# Reading a nanobody interface, swap by swap

The starting design is a 118-residue nanobody modelled against a DUF1476 domain-containing protein from an unclassified Bradyrhizobium. Every structure and binding effect here is computed, not measured.

Target sequence: MTTFDKREEAFEKKFALEADLKFKAEARGNRLFALWAAEQLGLTGDAAVAYAKEQLAAVFAEGGETAVIRKITGDFAAKGLNFTPDNIRIRWREFFAEALAQLKTGG

Starting nanobody: QVQLVEYGGGSVQAGGYLRLSCVASGSSIDDYDMGWYRQAPGKERELVASIFSGDLTYYADSVKGRFTISRDNAKNTVYLQMNSLKPEDTAVYYCAADSWRRPGEEYWGQGTQVTVSS

Backbone model:
Amino acid sequence: MTTFDKREEAFEKKFALEADLKFKAEARGNRLFALWAAEQLGLTGDAAVAYAKEQLAAVFAEGGETAVIRKITGDFAAKGLNFTPDNIRIRWREFFAEALAQLKTGG
Amino acid sequence: QVQLVEYGGGSVQAGGYLRLSCVASGSSIDDYDMGWYRQAPGKERELVASIFSGDLTYYADSVKGRFTISRDNAKNTVYLQMNSLKPEDTAVYYCAADSWRRPGEEYWGQGTQVTVSS
């Protein structure tokens, strides 16, 4: 663990949330992210929701985030979308931040 | 879109059991992440348990091992089985639904009172 890693952890702890709020933000953020991925694939309505639910089924298993990112990267590539795994991970973190902001303003 | 009504509240002695039901109408509960919250007088509302797609569940530490959330899509109902109740569990319990189709749109029931006596 580097000094930089310790600073990053300190910032996260400084902005730490009640466990319930953090968990709810994770759950909503995951949902927003998975629906975003479905939209990139051109899915709508029930098909988009079904795709999103399928991707999130394993997210809470050990290593599940990496597996989901790998799966979505492959689905995107099959459609000619050239997102890297890191691009997708960054978008996922952005959706967590958006979910957190929503919960702070709406409860 | 979805309307939620809680049932099963009441008064019980410490160590007792209650089963809450949240009956949904207007939409299928499969279109929502569902949860139970509680609020004691003068306190903030807190998350108790959630059930997600694939029947994944989450429990607050204060109820883990004592409470079980479940759902029955055929009856469009979510349950909270509350075992080994404590006076600290006394609160109004609310059912909530968080929309998959319109993320951020939350729907709430009117609540049901649970009172646990020493």

Numbering runs sequentially along each chain, with no antibody scheme. The nanobody sits on a mostly helical surface. Its CDR3 loop lies across the target's Arg28, Arg31 and nearby hydrophobic residues, CDR2 covers the target's Phe23 and Phe60, and CDR1 reaches the target's Arg31 and Lys53.

Each variant carries one or more swaps in the nanobody and is compared with the template, the best design so far.

## Around the target's Arg31 and Phe23

The binder's Tyr58, in CDR2, rests on the target's Phe23. Asp98, in CDR3, packs against the target's Arg31 and forms salt bridges with it and Arg28. Would Y58D+D98S bind better or worse than the template?

Result: Worse, by prediction, and the variant cannot be placed with confidence. Losing either the ring or the charge could be responsible. The template stays.

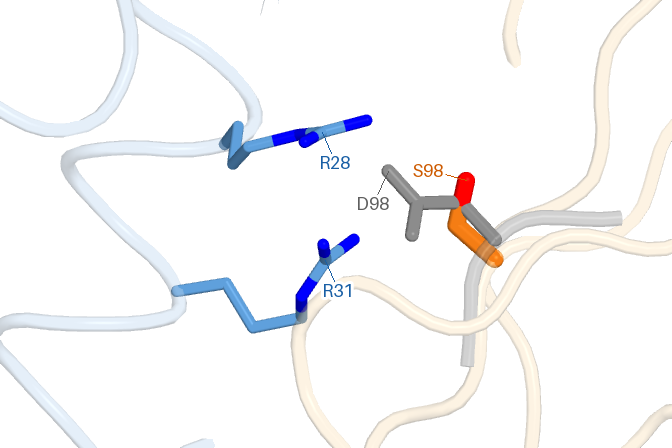
D98S beside the target's Arg28 and Arg31, with the old side chain gray, the new one orange and target residues blue. Here and below, any dashes link polar atoms that lie close in one sampled model; the text goes by what most predictions agree on, which may be fewer bonds.

In CDR1, the binder's Asp33 forms a salt bridge with the target's Arg31. Would D33E lose grip on the target?

Result: No, its predicted grip tightens, and it becomes the template. Glu33 keeps the bridge and now also packs against Arg31, probably thanks to its extra methylene. The binder's Pro103 gains contact with that arginine too, and Arg101 meets the target's Gly45.

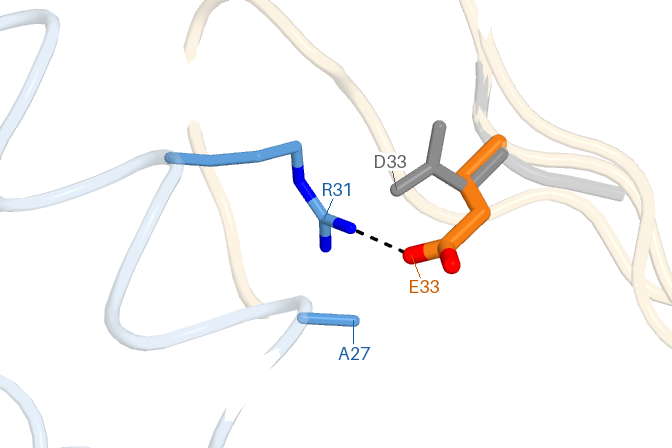
D33E with the target's Ala27 and Arg31.

The binder's Ser50, in CDR2, only grazes the target's Phe23. Is binding diminished in S50Y?

Result: No, predicted binding is enhanced, and Tyr50 joins Glu33 in the template. The ring packs on Phe23, plausibly filling space that serine leaves empty. The binder's Asp98 and Ser99 also gain backbone hydrogen bonds to the target's Arg31.

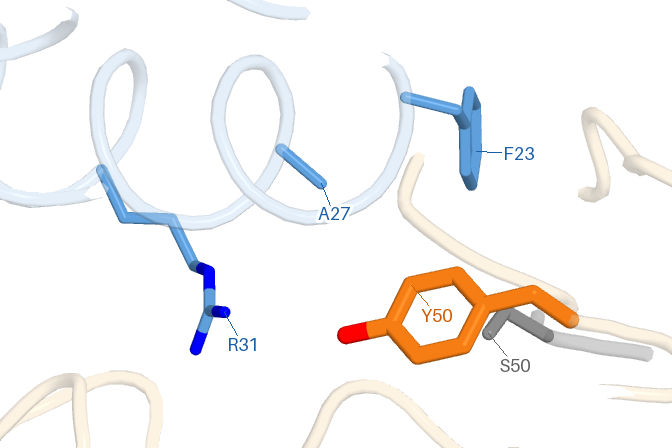
S50Y with the target's Phe23, Ala27 and Arg31.

## CDR3 and its neighbours

The binder's Arg101 touches the target's Gly45 and forms a salt bridge with its Asp46. If we introduce R101L, does binding go down?

Result: Yes, it is predicted to drop, so Arg101 stays. Leucine merely brushes the target's Leu35 and Val49. It seems to give up reach and charge for little packing in return.

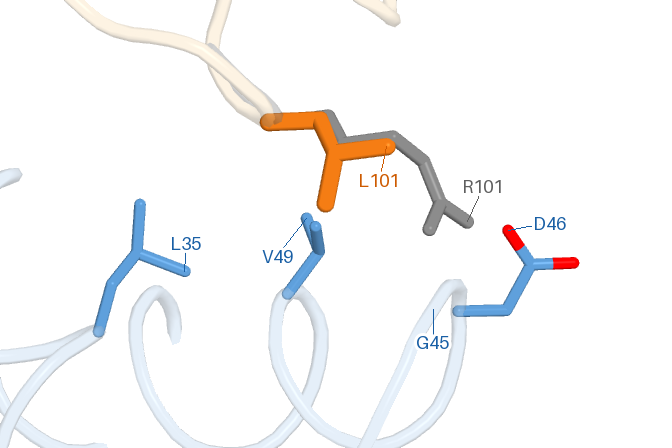
R101L with the target's Leu35, Gly45, Asp46 and Val49.

The binder's Trp100 lies against the target's Arg31, Val49, Ala52, Lys53 and Leu56, while Pro103 contacts the target's Arg31, Leu32 and Leu35. Would W100D+P103E bind better or worse?

Result: Far worse in the model, with no reliable placement. Both swaps put a carboxylate against largely hydrophobic surface, which is likely costly, though their effects cannot be separated.

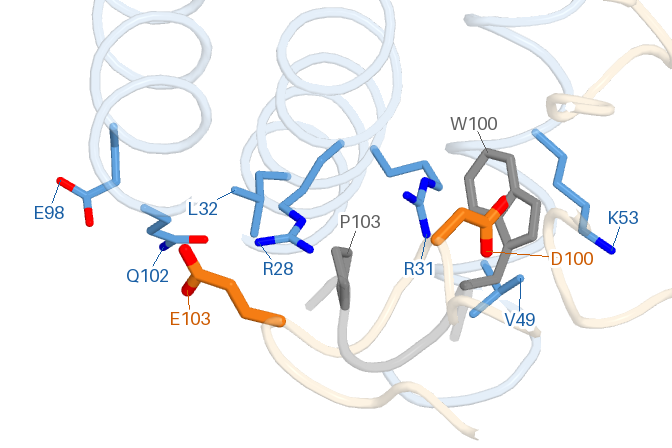
W100D+P103E laid onto the earlier design's pose, with the target's Arg28, Arg31, Leu32, Val49, Lys53, Glu98 and Gln102.

The binder's Tyr50 sits on the target's Phe23, and Asp98 holds the target's Arg28 and Arg31 through salt bridges, plus a backbone hydrogen bond to Arg31. Would Y50L+D98P lose grip?

Result: Yes, its predicted grip loosens greatly, and its position becomes uncertain. Proline removes the charge and constrains the loop, but the missing ring at position 50 may also contribute.

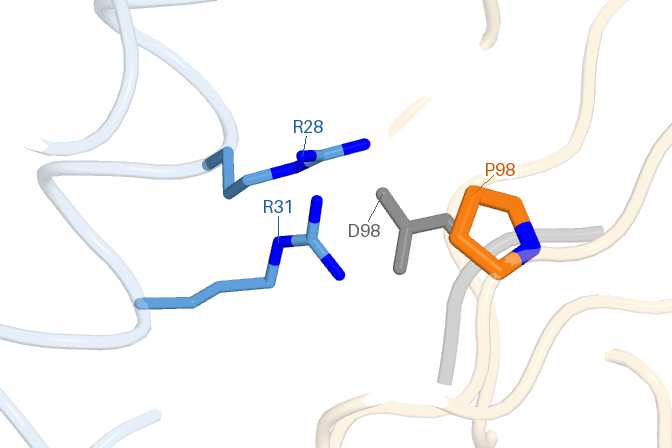
D98P laid onto the earlier design's pose, with the target's Arg28 and Arg31.

D98T changes only the binder's aspartate that pairs with the target's Arg28 and Arg31. Is binding diminished?

Result: Yes, predicted binding is sharply diminished, and no dependable pose emerges. This variant isolates position 98. A neutral, branched threonine presumably cannot stand in for a carboxylate between two arginines.

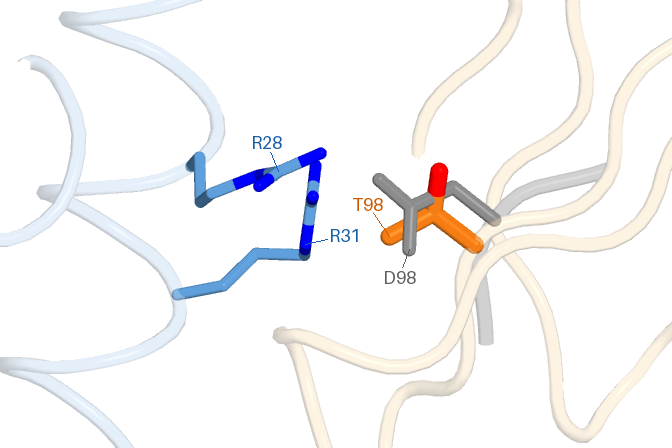
D98T with the target's Arg28 and Arg31.

Next door, the binder's Ser99 makes a backbone hydrogen bond to the target's Arg31. With S99P, does binding go down?

Result: Yes, it drops in the prediction, and Ser99 stays. The hydrogen bond survives and the binder's Arg101 gains contact with the target's Val49, so the contacts do not explain the loss.

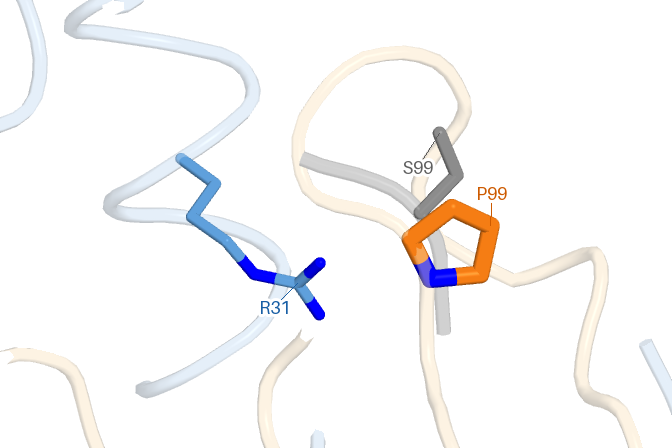
S99P with the target's Arg31.

## Facing the target's lysines

The binder's Asp30, in CDR1, meets the target's Lys53 with a salt bridge and a backbone hydrogen bond. Would D30H bind better or worse?

Result: Neither; predicted binding is about the same, and the template is unchanged. Histidine keeps the backbone bond and trades the salt bridge for a hydrogen bond, suggesting that charge is optional here. Elsewhere, hydrogen bonds from the binder's Tyr37 and Tyr58 to the target's Lys24 and Asp20, respectively, disappear.

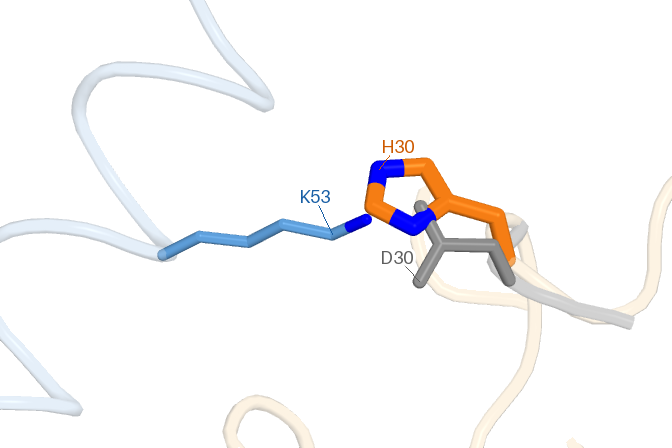
D30H with the target's Lys53.

The binder's Glu106, in CDR3, forms salt bridges with the target's Lys24 and Arg28. Would E106K lose grip?

Result: Yes, its computed grip is far looser, and the model cannot settle on a pose. Putting a positive charge beside two others probably turns attraction into repulsion.

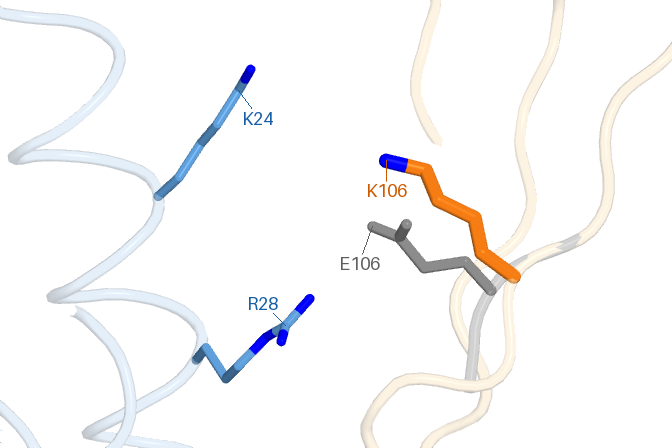
E106K with the target's Lys24 and Arg28.

## Across CDR2 and CDR3

The binder's Tyr58 packs on the target's Phe23 and hydrogen-bonds to its Asp20, while Asp98 bridges the target's Arg28 and Arg31. Is binding diminished in Y58H+D98K?

Result: Yes, heavily, according to the prediction, which offers no trustworthy placement. Lysine facing the arginines is the obvious suspect, although the histidine is not tested alone.

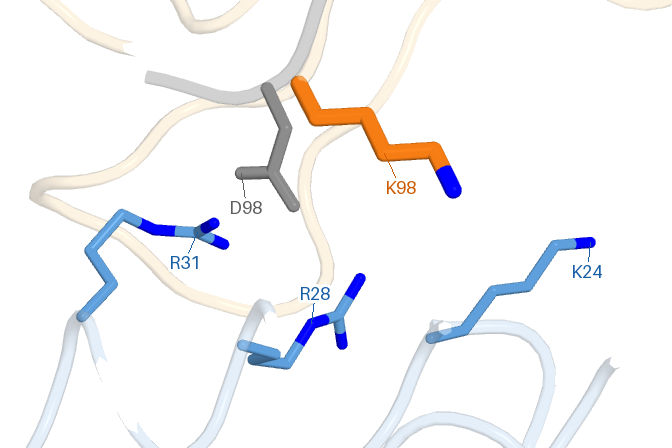
D98K with the target's Lys24, Arg28 and Arg31.

Y58T+W100Q replaces two binder aromatics: Tyr58, against the target's Asp20 and Phe23, and Trp100, spanning the target's Arg31, Val49, Ala52, Lys53 and Leu56. Does binding go down?

Result: Yes, predicted binding drops steeply, leaving the pose in doubt. Smaller polar side chains likely cannot cover the same surface, but neither swap can be singled out.

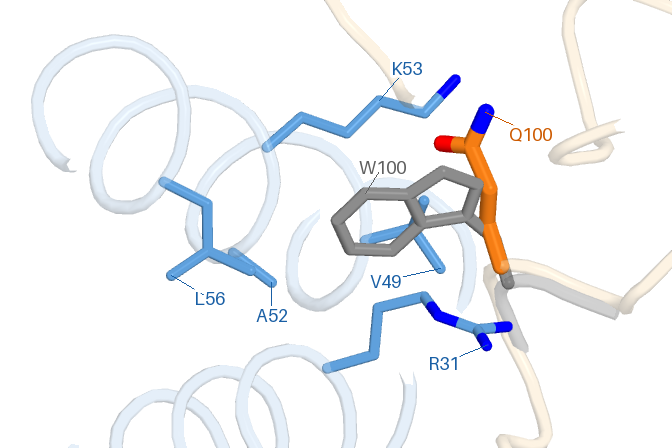
W100Q laid onto the earlier design's pose, with the target's Arg31, Val49, Ala52, Lys53 and Leu56.

The binder's Ser53, in CDR2, just reaches the target's Lys53, and Arg101 contacts the target's Gly45 and Asp46. Would S53V+R101W bind better or worse?

Result: Far worse, as modelled. Valine packs on the target's Lys53 and Leu56, and the new tryptophan on its Val49. However, the salt bridge to Asp46 goes and the binder's Trp100 loses touch with Val49. The added bulk may be displacing useful contacts.

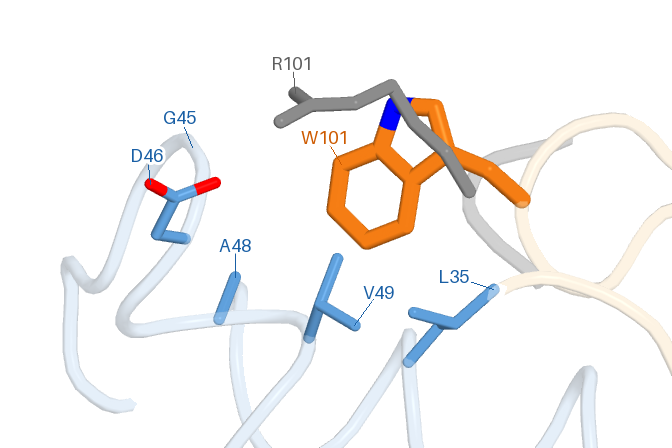
R101W with the target's Leu35, Gly45, Asp46, Ala48 and Val49.

## Along the target's Arg31 helix

The binder's Asp98 pairs with the target's Arg28 and Arg31, and Pro103 lies on the target's Arg31, Leu32 and Leu35. Would D98E+P103M lose grip?

Result: Yes, the predicted grip loosens a great deal, even though Glu98 keeps both salt bridges and Met103 touches the same residues as proline. Position 98 loses its backbone hydrogen bond to Arg31, and the binder's Tyr37, Leu47 and Arg101 lose contacts while Ser53 and Trp100 gain some. A longer acid or the loss of proline's stiffness may shift the loop.

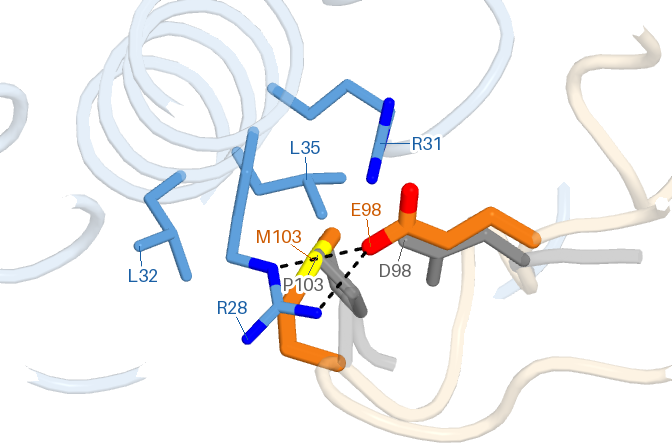
D98E+P103M with the target's Arg28, Arg31, Leu32 and Leu35.

The binder's Asp98 and Ser99 both make backbone hydrogen bonds to the target's Arg31, alongside the aspartate's salt bridges. Is binding diminished in D98E+S99T?

Result: Yes, the model has it greatly diminished and finds no convincing pose. Each swap adds just one carbon, hinting at a tight fit at one or both positions.

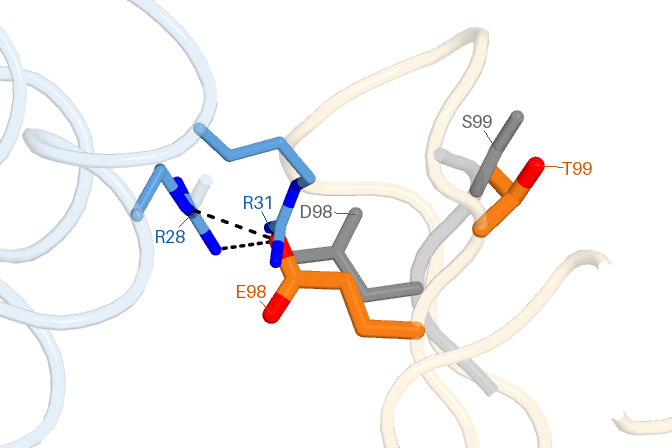
D98E+S99T with the target's Arg28 and Arg31.

S99T alone alters the binder's serine whose backbone bonds to the target's Arg31. Does binding go down?

Result: Yes, it is predicted to fall a long way, again without a secure placement. This swap could therefore account for the preceding loss by itself. Since proline also does worse here, the loop may need a small, unbranched residue to hold its shape.

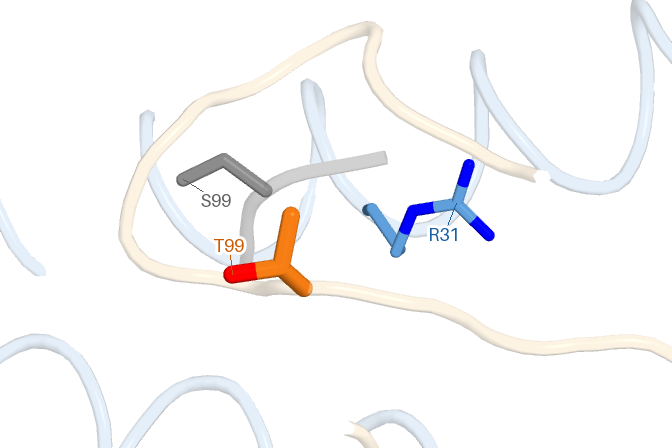
S99T with the target's Arg31.

## The target's Phe23 and Phe60

The binder's Tyr50 packs against the target's Phe23. Would Y50H bind better or worse?

Result: Neither; the prediction is about level, and Tyr50 stays. Histidine also packs on Phe23, suggesting that either ring will serve. The binder's Ser53 gains packing on the target's Lys53, while Tyr37 and Tyr58 lose their hydrogen bonds to the target.

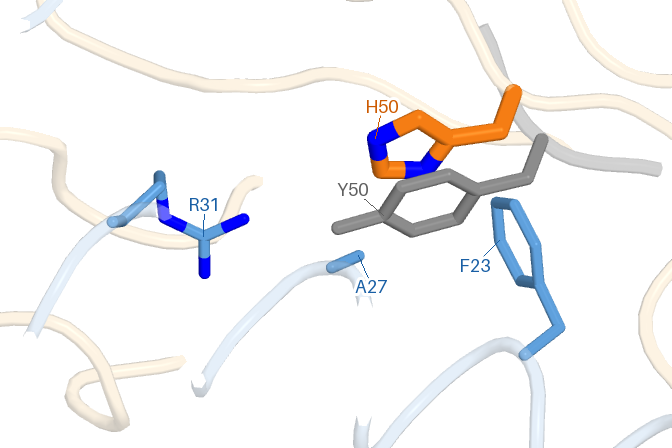
Y50H with the target's Phe23, Ala27 and Arg31.

In the template's CDR2, Phe52 touches the target's Phe23 and Phe60, and Leu56 touches that same Phe60. Would F52L+L56F lose grip?

Result: No, its predicted grip tightens, and it becomes the template. Both positions keep their partners, and the binder's Arg101 gains packing on the target's Val49. Moving the ring may improve the fit around Phe60, but the contacts do not show why, and the credit belongs to the pair.

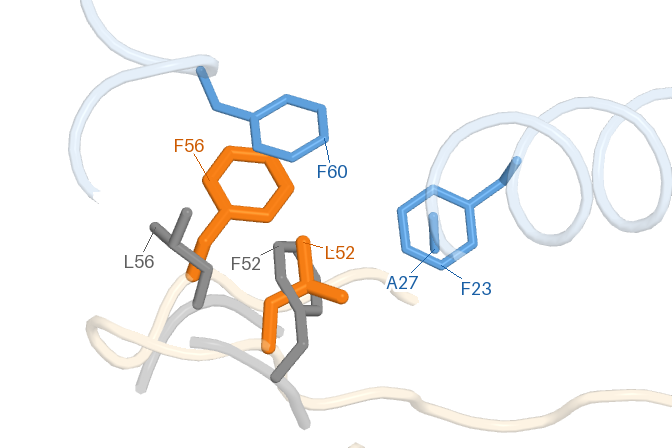
F52L+L56F with the target's Phe23, Ala27 and Phe60.

## What this target wants

The best design overall carries D33E+S50Y+F52L+L56F. Its interface is modelled with confidence, and it is predicted to bind far better than the start.

Final nanobody: QVQLVEYGGGSVQAGGYLRLSCVASGSSIDDYEMGWYRQAPGKERELVAYILSGDFTYYADSVKGRFTISRDNAKNTVYLQMNSLKPEDTAVYYCAADSWRRPGEEYWGQGTQVTVSS

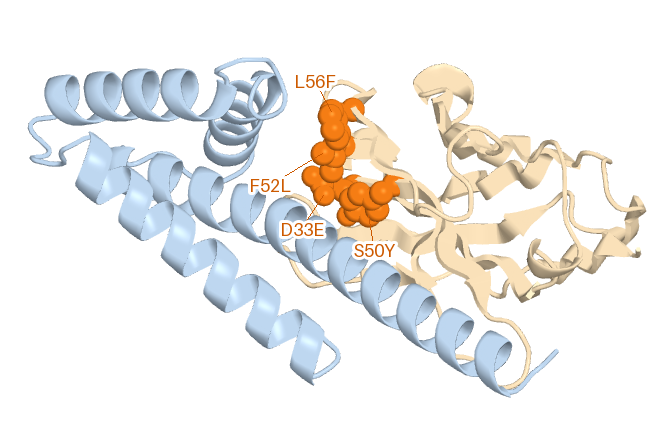
The final complex, with the target pale blue, the binder pale orange and side chains that differ from the start as orange spheres.

The predictions favor acidic side chains facing the target's Lys24, Arg28 and Arg31: on the binder, glutamate at 33 and 106 and aspartate at 98. Every variant replacing Asp98 does worse, though only threonine is tried alone. The binder's position 30 is more forgiving, accepting histidine.

Against the target's Phe23 and Phe60, they favor a ring at binder position 50, tyrosine or histidine, and Leu52 paired with Phe56. The binder's Tyr58, Trp100 and Pro103 supply further packing and look worth keeping, although each is only changed alongside another swap. Arginine is preferred to leucine at 101, but its salt bridge to the target's Asp46 is absent from the final model, so reach may matter as much as charge.

The predictions argue against positive charge facing the target's basic patch, small polar or acidic replacements for the binder's packing residues, and threonine or proline in place of its Ser99.